User: What is the target, and where does the binder sit on it?

Reply: The target is 2-hydroxy-3-oxopropionate reductase from Escherichia coli, possibly just one domain of it. The site spans largely hydrophobic strands and the helices and loops around them.

User: Here is the target sequence: MKLGFIGLGIMGTPMAINLARADHQLHVTTIGPVADELLSLGAVSVETARQVTDASDIIFIMVPDTPQVEDVLFGENGCTKASLKGKTIVDMSSISPIETKRFARQVNETGRRLSRCASLRR

The starting design is this 64-residue minibinder: QPSDEFIKLNGGENPKYSASERREMLFKLIDELSKLKSKDELLAAIKRTLRELYGDDPSYYLFQ

Predicted complex (target, then binder):
Amino acid sequence: MKLGFIGLGIMGTPMAINLARADHQLHVTTIGPVADELLSLGAVSVETARQVTDASDIIFIMVPDTPQVEDVLFGENGCTKASLKGKTIVDMSSISPIETKRFARQVNETGRRLSRCASLRR
Amino acid sequence: QPSDEFIKLNGGENPKYSASERREMLFKLIDELSKLKSKDELLAAIKRTLRELYGDDPSYYLFQ
Repeated sequence: MKLGFIGLGIMGTPMAINLARADHQLHVTTIGPVADELLSLGAVSVETARQVTDASDIIFIMVPDTPQVEDVLFGENGCTKASLKGKTIVDMSSISPIETKRFARQVNETGRRLSRCASLRR
Repeated sequence: QPSDEFIKLNGGENPKYSASERREMLFKLIDELSKLKSKDELLAAIKRTLRELYGDDPSYYLFQ
């Protein structure tokens, strides 16, 4: 599977290593350096969440808090700046369910605009 | 408990699991995903874990 992993902190790094060992093709991004073990397992380090999203079918987010999740999703080079058709974003960050629902609606609205264009042609 | 609860769950809801229990369940999910190959299998495991963690329809945690 083509997997993306955004956020390589204390929890994210061991999770990403586990996925990389399992022969999933992994594209990763984080602030700061990517662990050498992860790169040696064949993970591809890219600069932005958009690039991770472009390269992946399922994208995991593991960042510290709500402002970081918001930036990852909607920032200048965020996930929503990529094409989201056929892709799944999984927010594993431990933020409030209320904030997660808000972000999910915003992401789906972006993808809905693309889907609505296809739907309207029917 | 201030560090785990303060930074993650102060949205006014009564969480079913502690922050450390959620972390353990997420690590267990990642271990499951390392053994699965198809997109449908991965998504089924993800949805099951998210439903257990949050109790609501998991689709709002899976941005499509």

How are its variants judged?

Reply: Each is compared with the baseline, the best design so far. All structures and binding outcomes are computed predictions, without experimental support.

User: Should K8E in the binder be avoided?

Reply: Not necessarily; it is predicted to be about neutral. Neither lysine nor glutamate at this position in the binder's first strand touches the target steadily, which may be why reversing the charge matters little. The baseline stays.

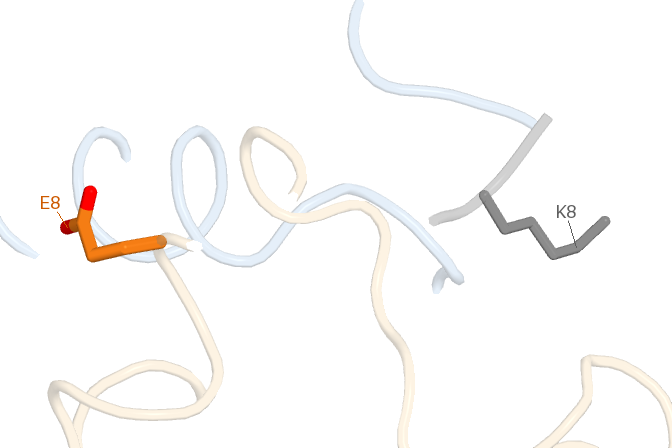
K8E, with the old side chain gray and the new one orange; target residues, blue in close-ups, are too distant to appear here. Here and below, any dashes link polar atoms that lie close in one sampled model; the description keeps to bonds found in a majority of the models.

User: Would the I7T/R23M/L36N variant lose grip on the target?

Reply: Yes, its predicted grip loosens, so it is dropped. In the binder's first helix, residue 23 trades target Met11 for Met62. Loop residue 36 loses its backbone hydrogen bond to target His24, while residue 7 has no stable contact either way. The pose shifts, and no single mutation can be blamed.

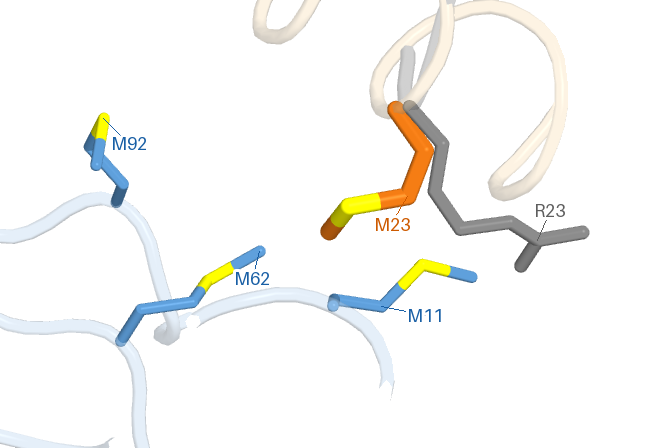
R23M with target Met11, Met62 and Met92.

User: Quick check on K8H/L26M/Y61M: gain, loss, or wash?

Reply: A predicted wash, leaving the baseline unchanged. Binder His8 gains hydrogen bonds to target Asp91 and Thr100, Met26 keeps the contact with target Met92, and Met61 loses the tyrosine's contact with target Thr100. As the pose shifts, binder Glu5 replaces Phe63 in pairing with the backbone of target Ile89. Gains and losses may cancel.

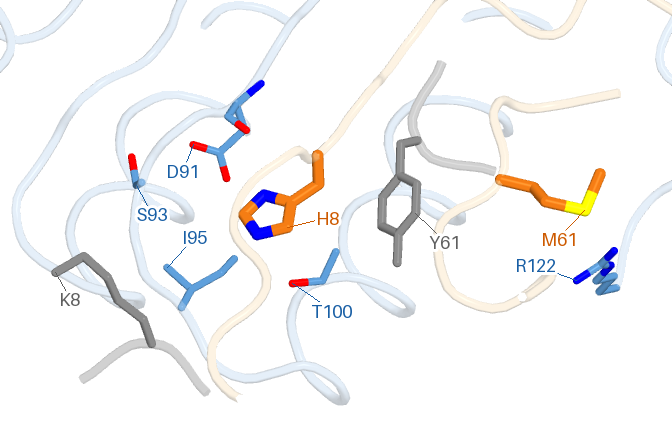
K8H and Y61M with target Asp91, Ile95 and Thr100.

User: Does R23Q/I30W/L50M reduce the binder's hold?

Reply: Yes, the modelled hold is greatly reduced. Binder Ile30 nestles against target Met15, Asn18, Leu19 and Met92; tryptophan leaves Asn18 and extends to Phe5, Phe60 and Met62. Binder Gln23 and Met50 make no lasting contact, and Phe27 loses target Pro14. The bulky ring may displace the helix, though its effect is not isolated.

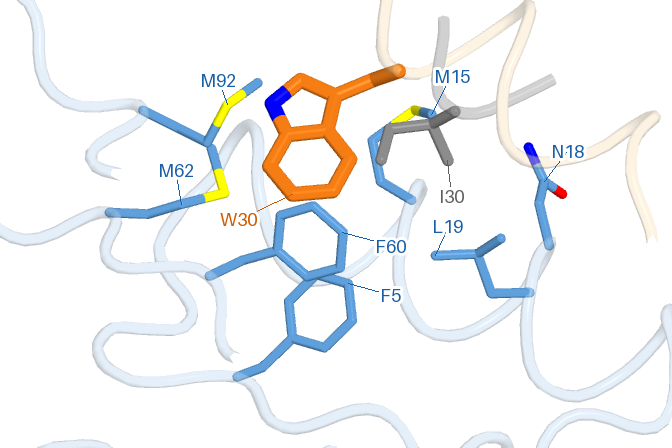
I30W among target Phe5, Met15, Leu19, Phe60, Met62 and Met92.

User: Is S34D/L42M/F63Y a stronger binder than the baseline, or a weaker one?

Reply: A far weaker one, by prediction. Binder Met42 and Tyr63 retain their predecessors' contacts, and the tyrosine adds a hydrogen bond to target Asp91. Binder Asp34 meets target Ala22, while Leu36 loses its bond to target His24. Placing a charge or hydroxyl among nonpolar neighbours could be costly, but the contacts do not settle the cause.

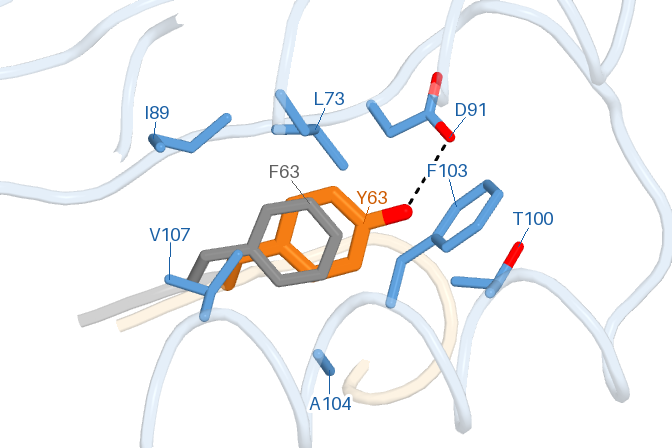
F63Y with target Leu73, Ile89, Asp91 and Phe103.

User: Determine whether binding rises after L42N.

Reply: No, predicted binding falls sharply. Leu42, in the binder's second helix, lies against target Met1, Leu3, His24 and Ile58, whereas asparagine reaches only Met1. The bond from binder Leu36 to target His24 also disappears. This lone mutation suggests that a polar amide is a poor match for the greasy patch.

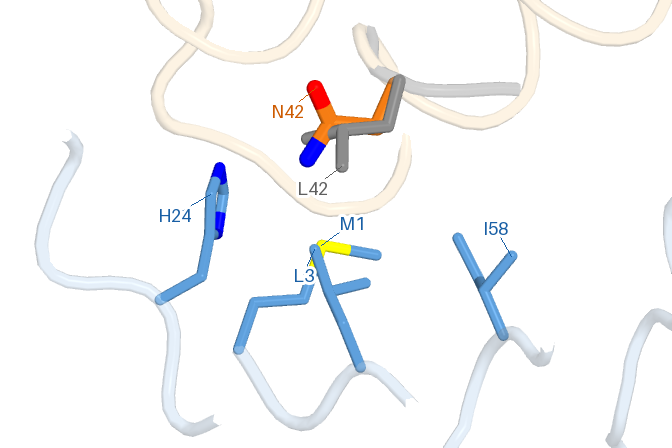
L42N with target Met1, Leu3, His24 and Ile58.

User: Should K37L be avoided?

Reply: Yes, computed binding drops. Lys37, in a binder loop, only grazes target Met1, and leucine merely brushes Met1, Asp23 and His24. These faint contacts do not explain the loss.

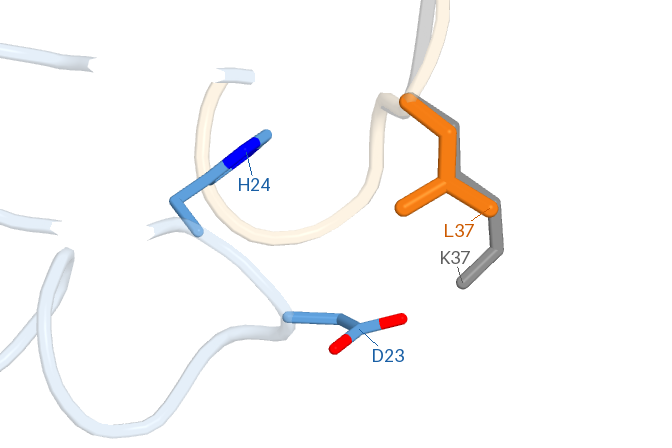
K37L beside target Asp23 and His24.

User: If K8V/I30W/K39M were made, would it lose grip?

Reply: Yes, its grip is expected to loosen greatly. Binder Val8 gains target Thr100, but Met39 lacks the lysine's hydrogen bond to the backbone of target Gly86. Binder Trp30 again reaches target Phe5 and Phe60, the pose shifts, and Phe27 again loses target Pro14. That repetition casts suspicion on tryptophan without isolating it.

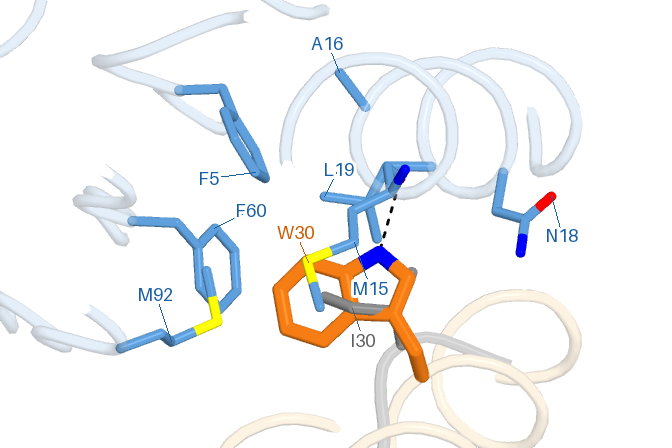
I30W with target Phe5, Met15, Leu19, Phe60 and Met92.

User: And F63W: gain, loss, or wash?

Reply: A wash in the predictions. In the binder's second strand, either ring contacts target Leu73, Ile89, Asp91, Phe103, Ala104 and Val107, with backbone pairing to Ile89 intact. This pocket apparently tolerates a larger aromatic. The starting design remains the baseline.

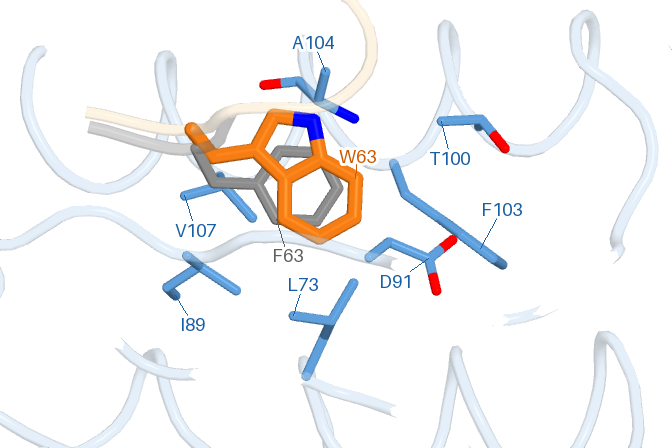
F63W with target Leu73, Ile89, Phe103 and Val107.

User: Does D4Y reduce how well the binder holds on?

Reply: No, the predicted hold becomes firmer, and this variant becomes the baseline. Binder Asp4, in a loop, has no steady partner, while tyrosine rests against target Leu84. The pose shifts: binder Ser3 and Glu5 pair with the backbones of target Gly86 and Lys87, and binder Phe63 gives up its pairing with Ile89. The benefit may come from the binder's first strand taking over this edge of the target.

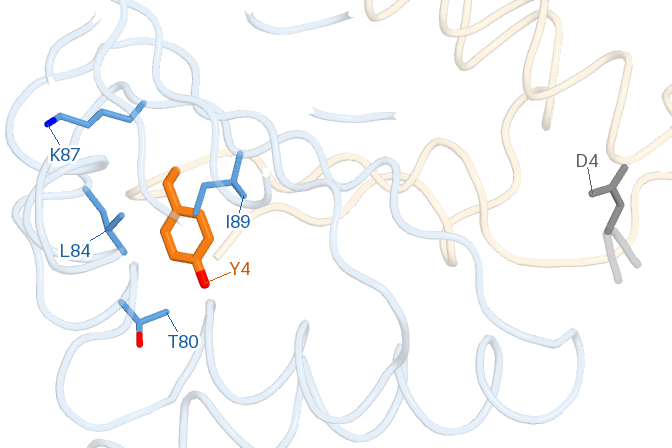
D4Y with target Thr80, Leu84, Lys87 and Ile89.

User: Which describes L33V better, stronger or weaker?

Reply: Neither; it is modelled to bind about equally and is not kept. The shorter side chain in the binder's first helix loses target Phe60, but the backbone bond to His24 survives. Binder Ile30 picks up target Phe60, perhaps compensating.

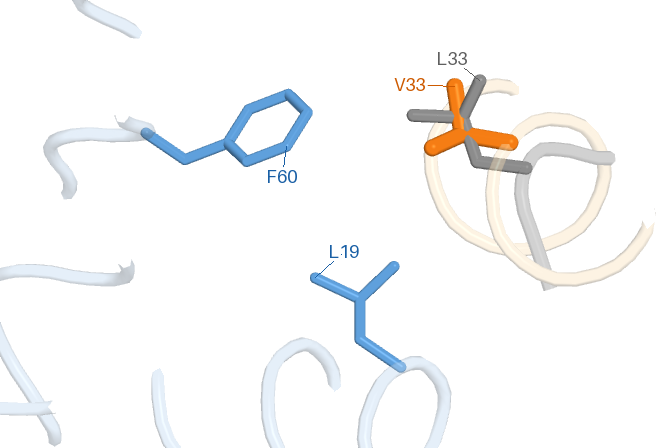
L33V with target Leu19 and Phe60.

User: Determine whether binding rises after N10I/L42F/L62S.

Reply: No, it is predicted to fall. Binder Asn10, in a loop, hydrogen bonds to the backbone of target Met92, which isoleucine's side chain cannot do. Binder Ser62 loses the leucine's contact with target Val107, while Phe42 adds target Met1, and the pose shifts. Either loss, or the added bulk, could contribute.

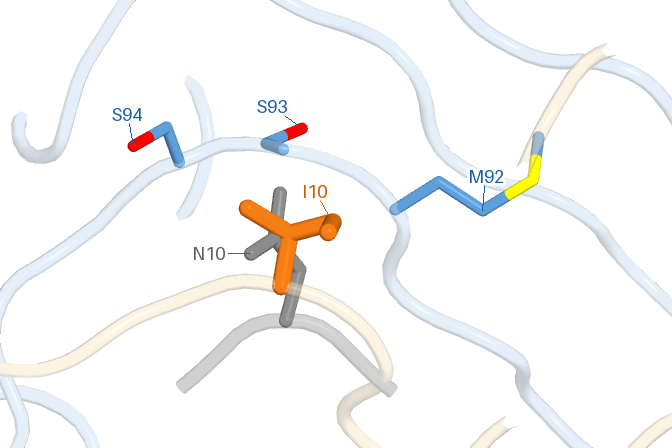
N10I with target Met92, Ser93 and Ser94.

User: Should K8T/L42I/L62V be avoided?

Reply: No, it boosts predicted binding, and all three mutations join D4Y in the baseline. Binder Lys8, which in the current pose forms a salt bridge with target Asp91, gives way to a threonine against target Thr100. Binder Ile42 keeps target Ile58 and exchanges Leu3 and His24 for Met1. Binder Val62 touches target Ala104 as well as Val107. Threonine and valine generally suit strands, which may help, but the credit belongs to the set.

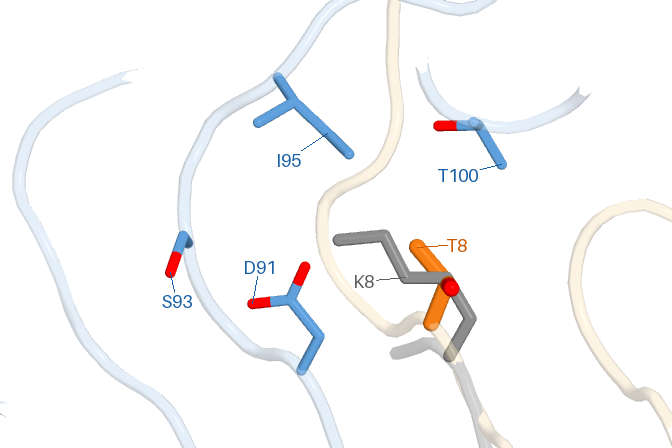
K8T with target Asp91, Ser93, Ile95 and Thr100.

User: Would D31T loosen the grip?

Reply: No, the computed grip stays about the same, as does the baseline. Asp31, in the binder's first helix, skims target Asn18, and threonine hydrogen bonds to it. Such a bond may do little more than replace one with water.

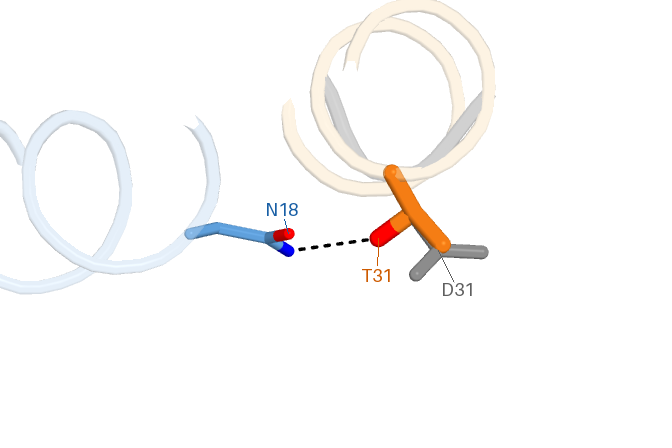
D31T beside target Asn18.

User: Quick check on E5N/F6L/V62T: gain, loss, or wash?

Reply: A predicted loss. Binder Phe6 now fills the pocket around target Leu73 and Ile89; the smaller leucine loses Leu73 and Asp91 while gaining Phe103. Binder Asn5 keeps backbone pairing with target Ile89 but loses the bond to Thr88, and binder Thr62 swaps target Val107 for Asn108. Poorer hydrophobic filling is plausible, though the mutations cannot be separated.

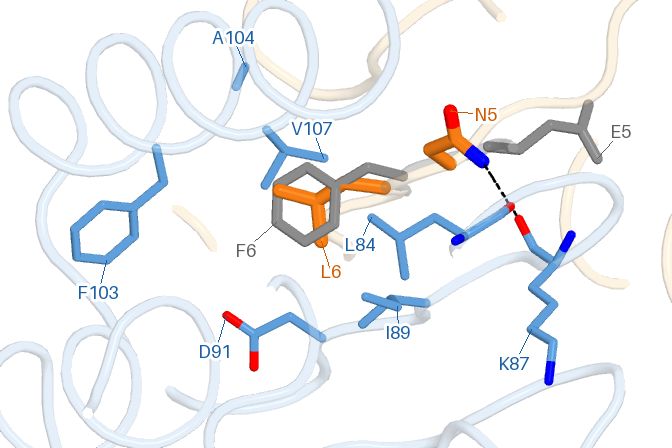
F6L and E5N with target Leu84, Lys87, Ile89, Phe103 and Val107.

User: Does P2D/G11D/L43I reduce the hold?

Reply: Yes, the expected hold is much reduced. Binder Asp2 gains a salt bridge with target Lys85, and Ile43 retains target Ile58 and Thr88. However, replacing binder Gly11 exchanges a backbone hydrogen bond to target Thr100 for contact with Pro97. The loop may need glycine's small size and flexibility, although that is not tested alone.

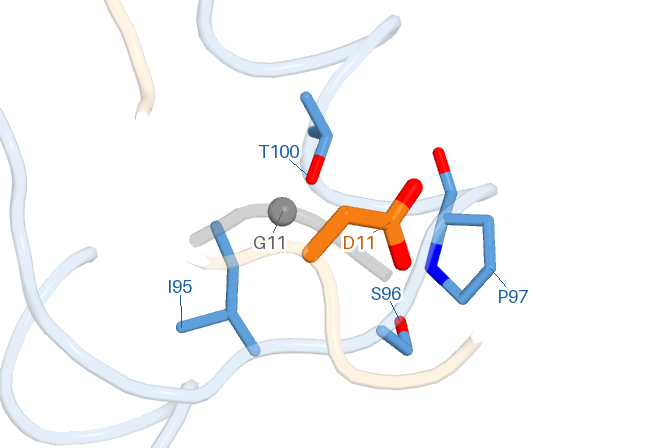
G11D with target Ile95, Ser96, Pro97 and Thr100.

User: Is E5L stronger or weaker than the baseline?

Reply: Stronger, by prediction, so it is kept. In the binder's first strand, Glu5 bonds to target Lys87, Thr88 and Ile89. Leucine preserves the Ile89 backbone pairing and settles against target Leu84 and Val107, while binder Tyr4 leaves Leu84 and bonds through its backbone to target Thr88. Covering that nonpolar patch probably outweighs the lost polar contacts.

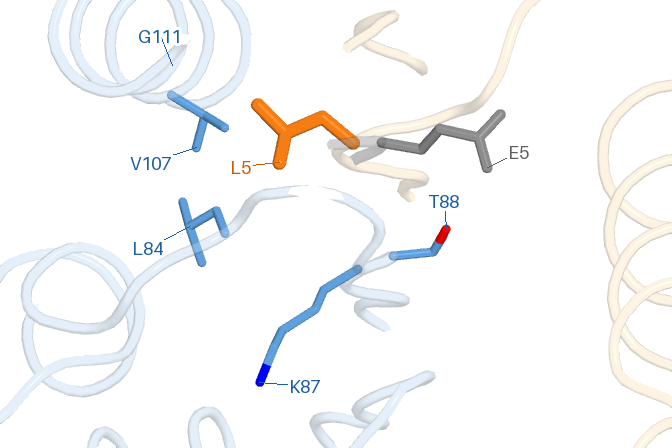
E5L with target Leu84, Lys87, Thr88 and Val107.

User: Which design is best overall?

Reply: D4Y/E5L/K8T/L42I/L62V, which has a confidently modelled interface and is predicted to bind far better than the start.

Its sequence is: QPSYLFITLNGGENPKYSASERREMLFKLIDELSKLKSKDEILAAIKRTLRELYGDDPSYYVFQ

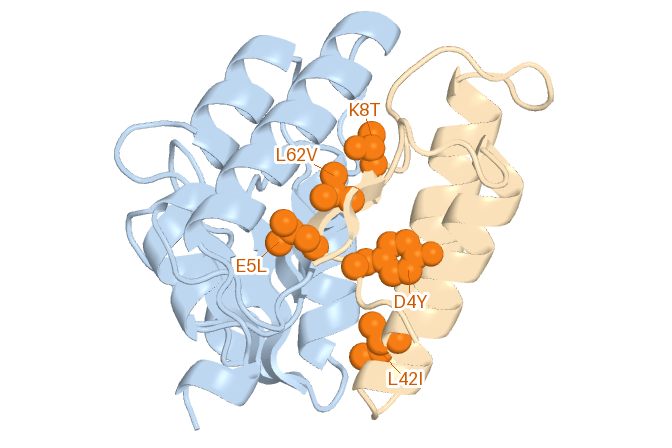
The final complex, with the target pale blue, the binder pale orange and the mutated side chains as orange spheres.

User: What does this target want from a binder?

Reply: The predictions favor a binder strand and adjoining loop whose backbone pairs with target Ile89, Asp91 and Ile95. Along it, binder Tyr4 and Leu5 each help as single mutations, and aromatic Phe6 fills the pocket at target Leu73. Binder Asn10 and Gly11 supply loop hydrogen bonds, and the branched Thr8, Ile42 and Val62 help as a group.

They also favor hydrophobic helix faces: binder Phe27 and Ile30 around target Met15, Leu33 and Ile46 on target Phe60, and Ile42 and Leu43 on target Ile58.

The clearest things to avoid in the binder are asparagine at 42 and leucine at 37. Tryptophan at 30 and aspartate at 11 are suspect, but only from combined mutations. An added hydrogen bond or salt bridge does not reliably improve predicted binding.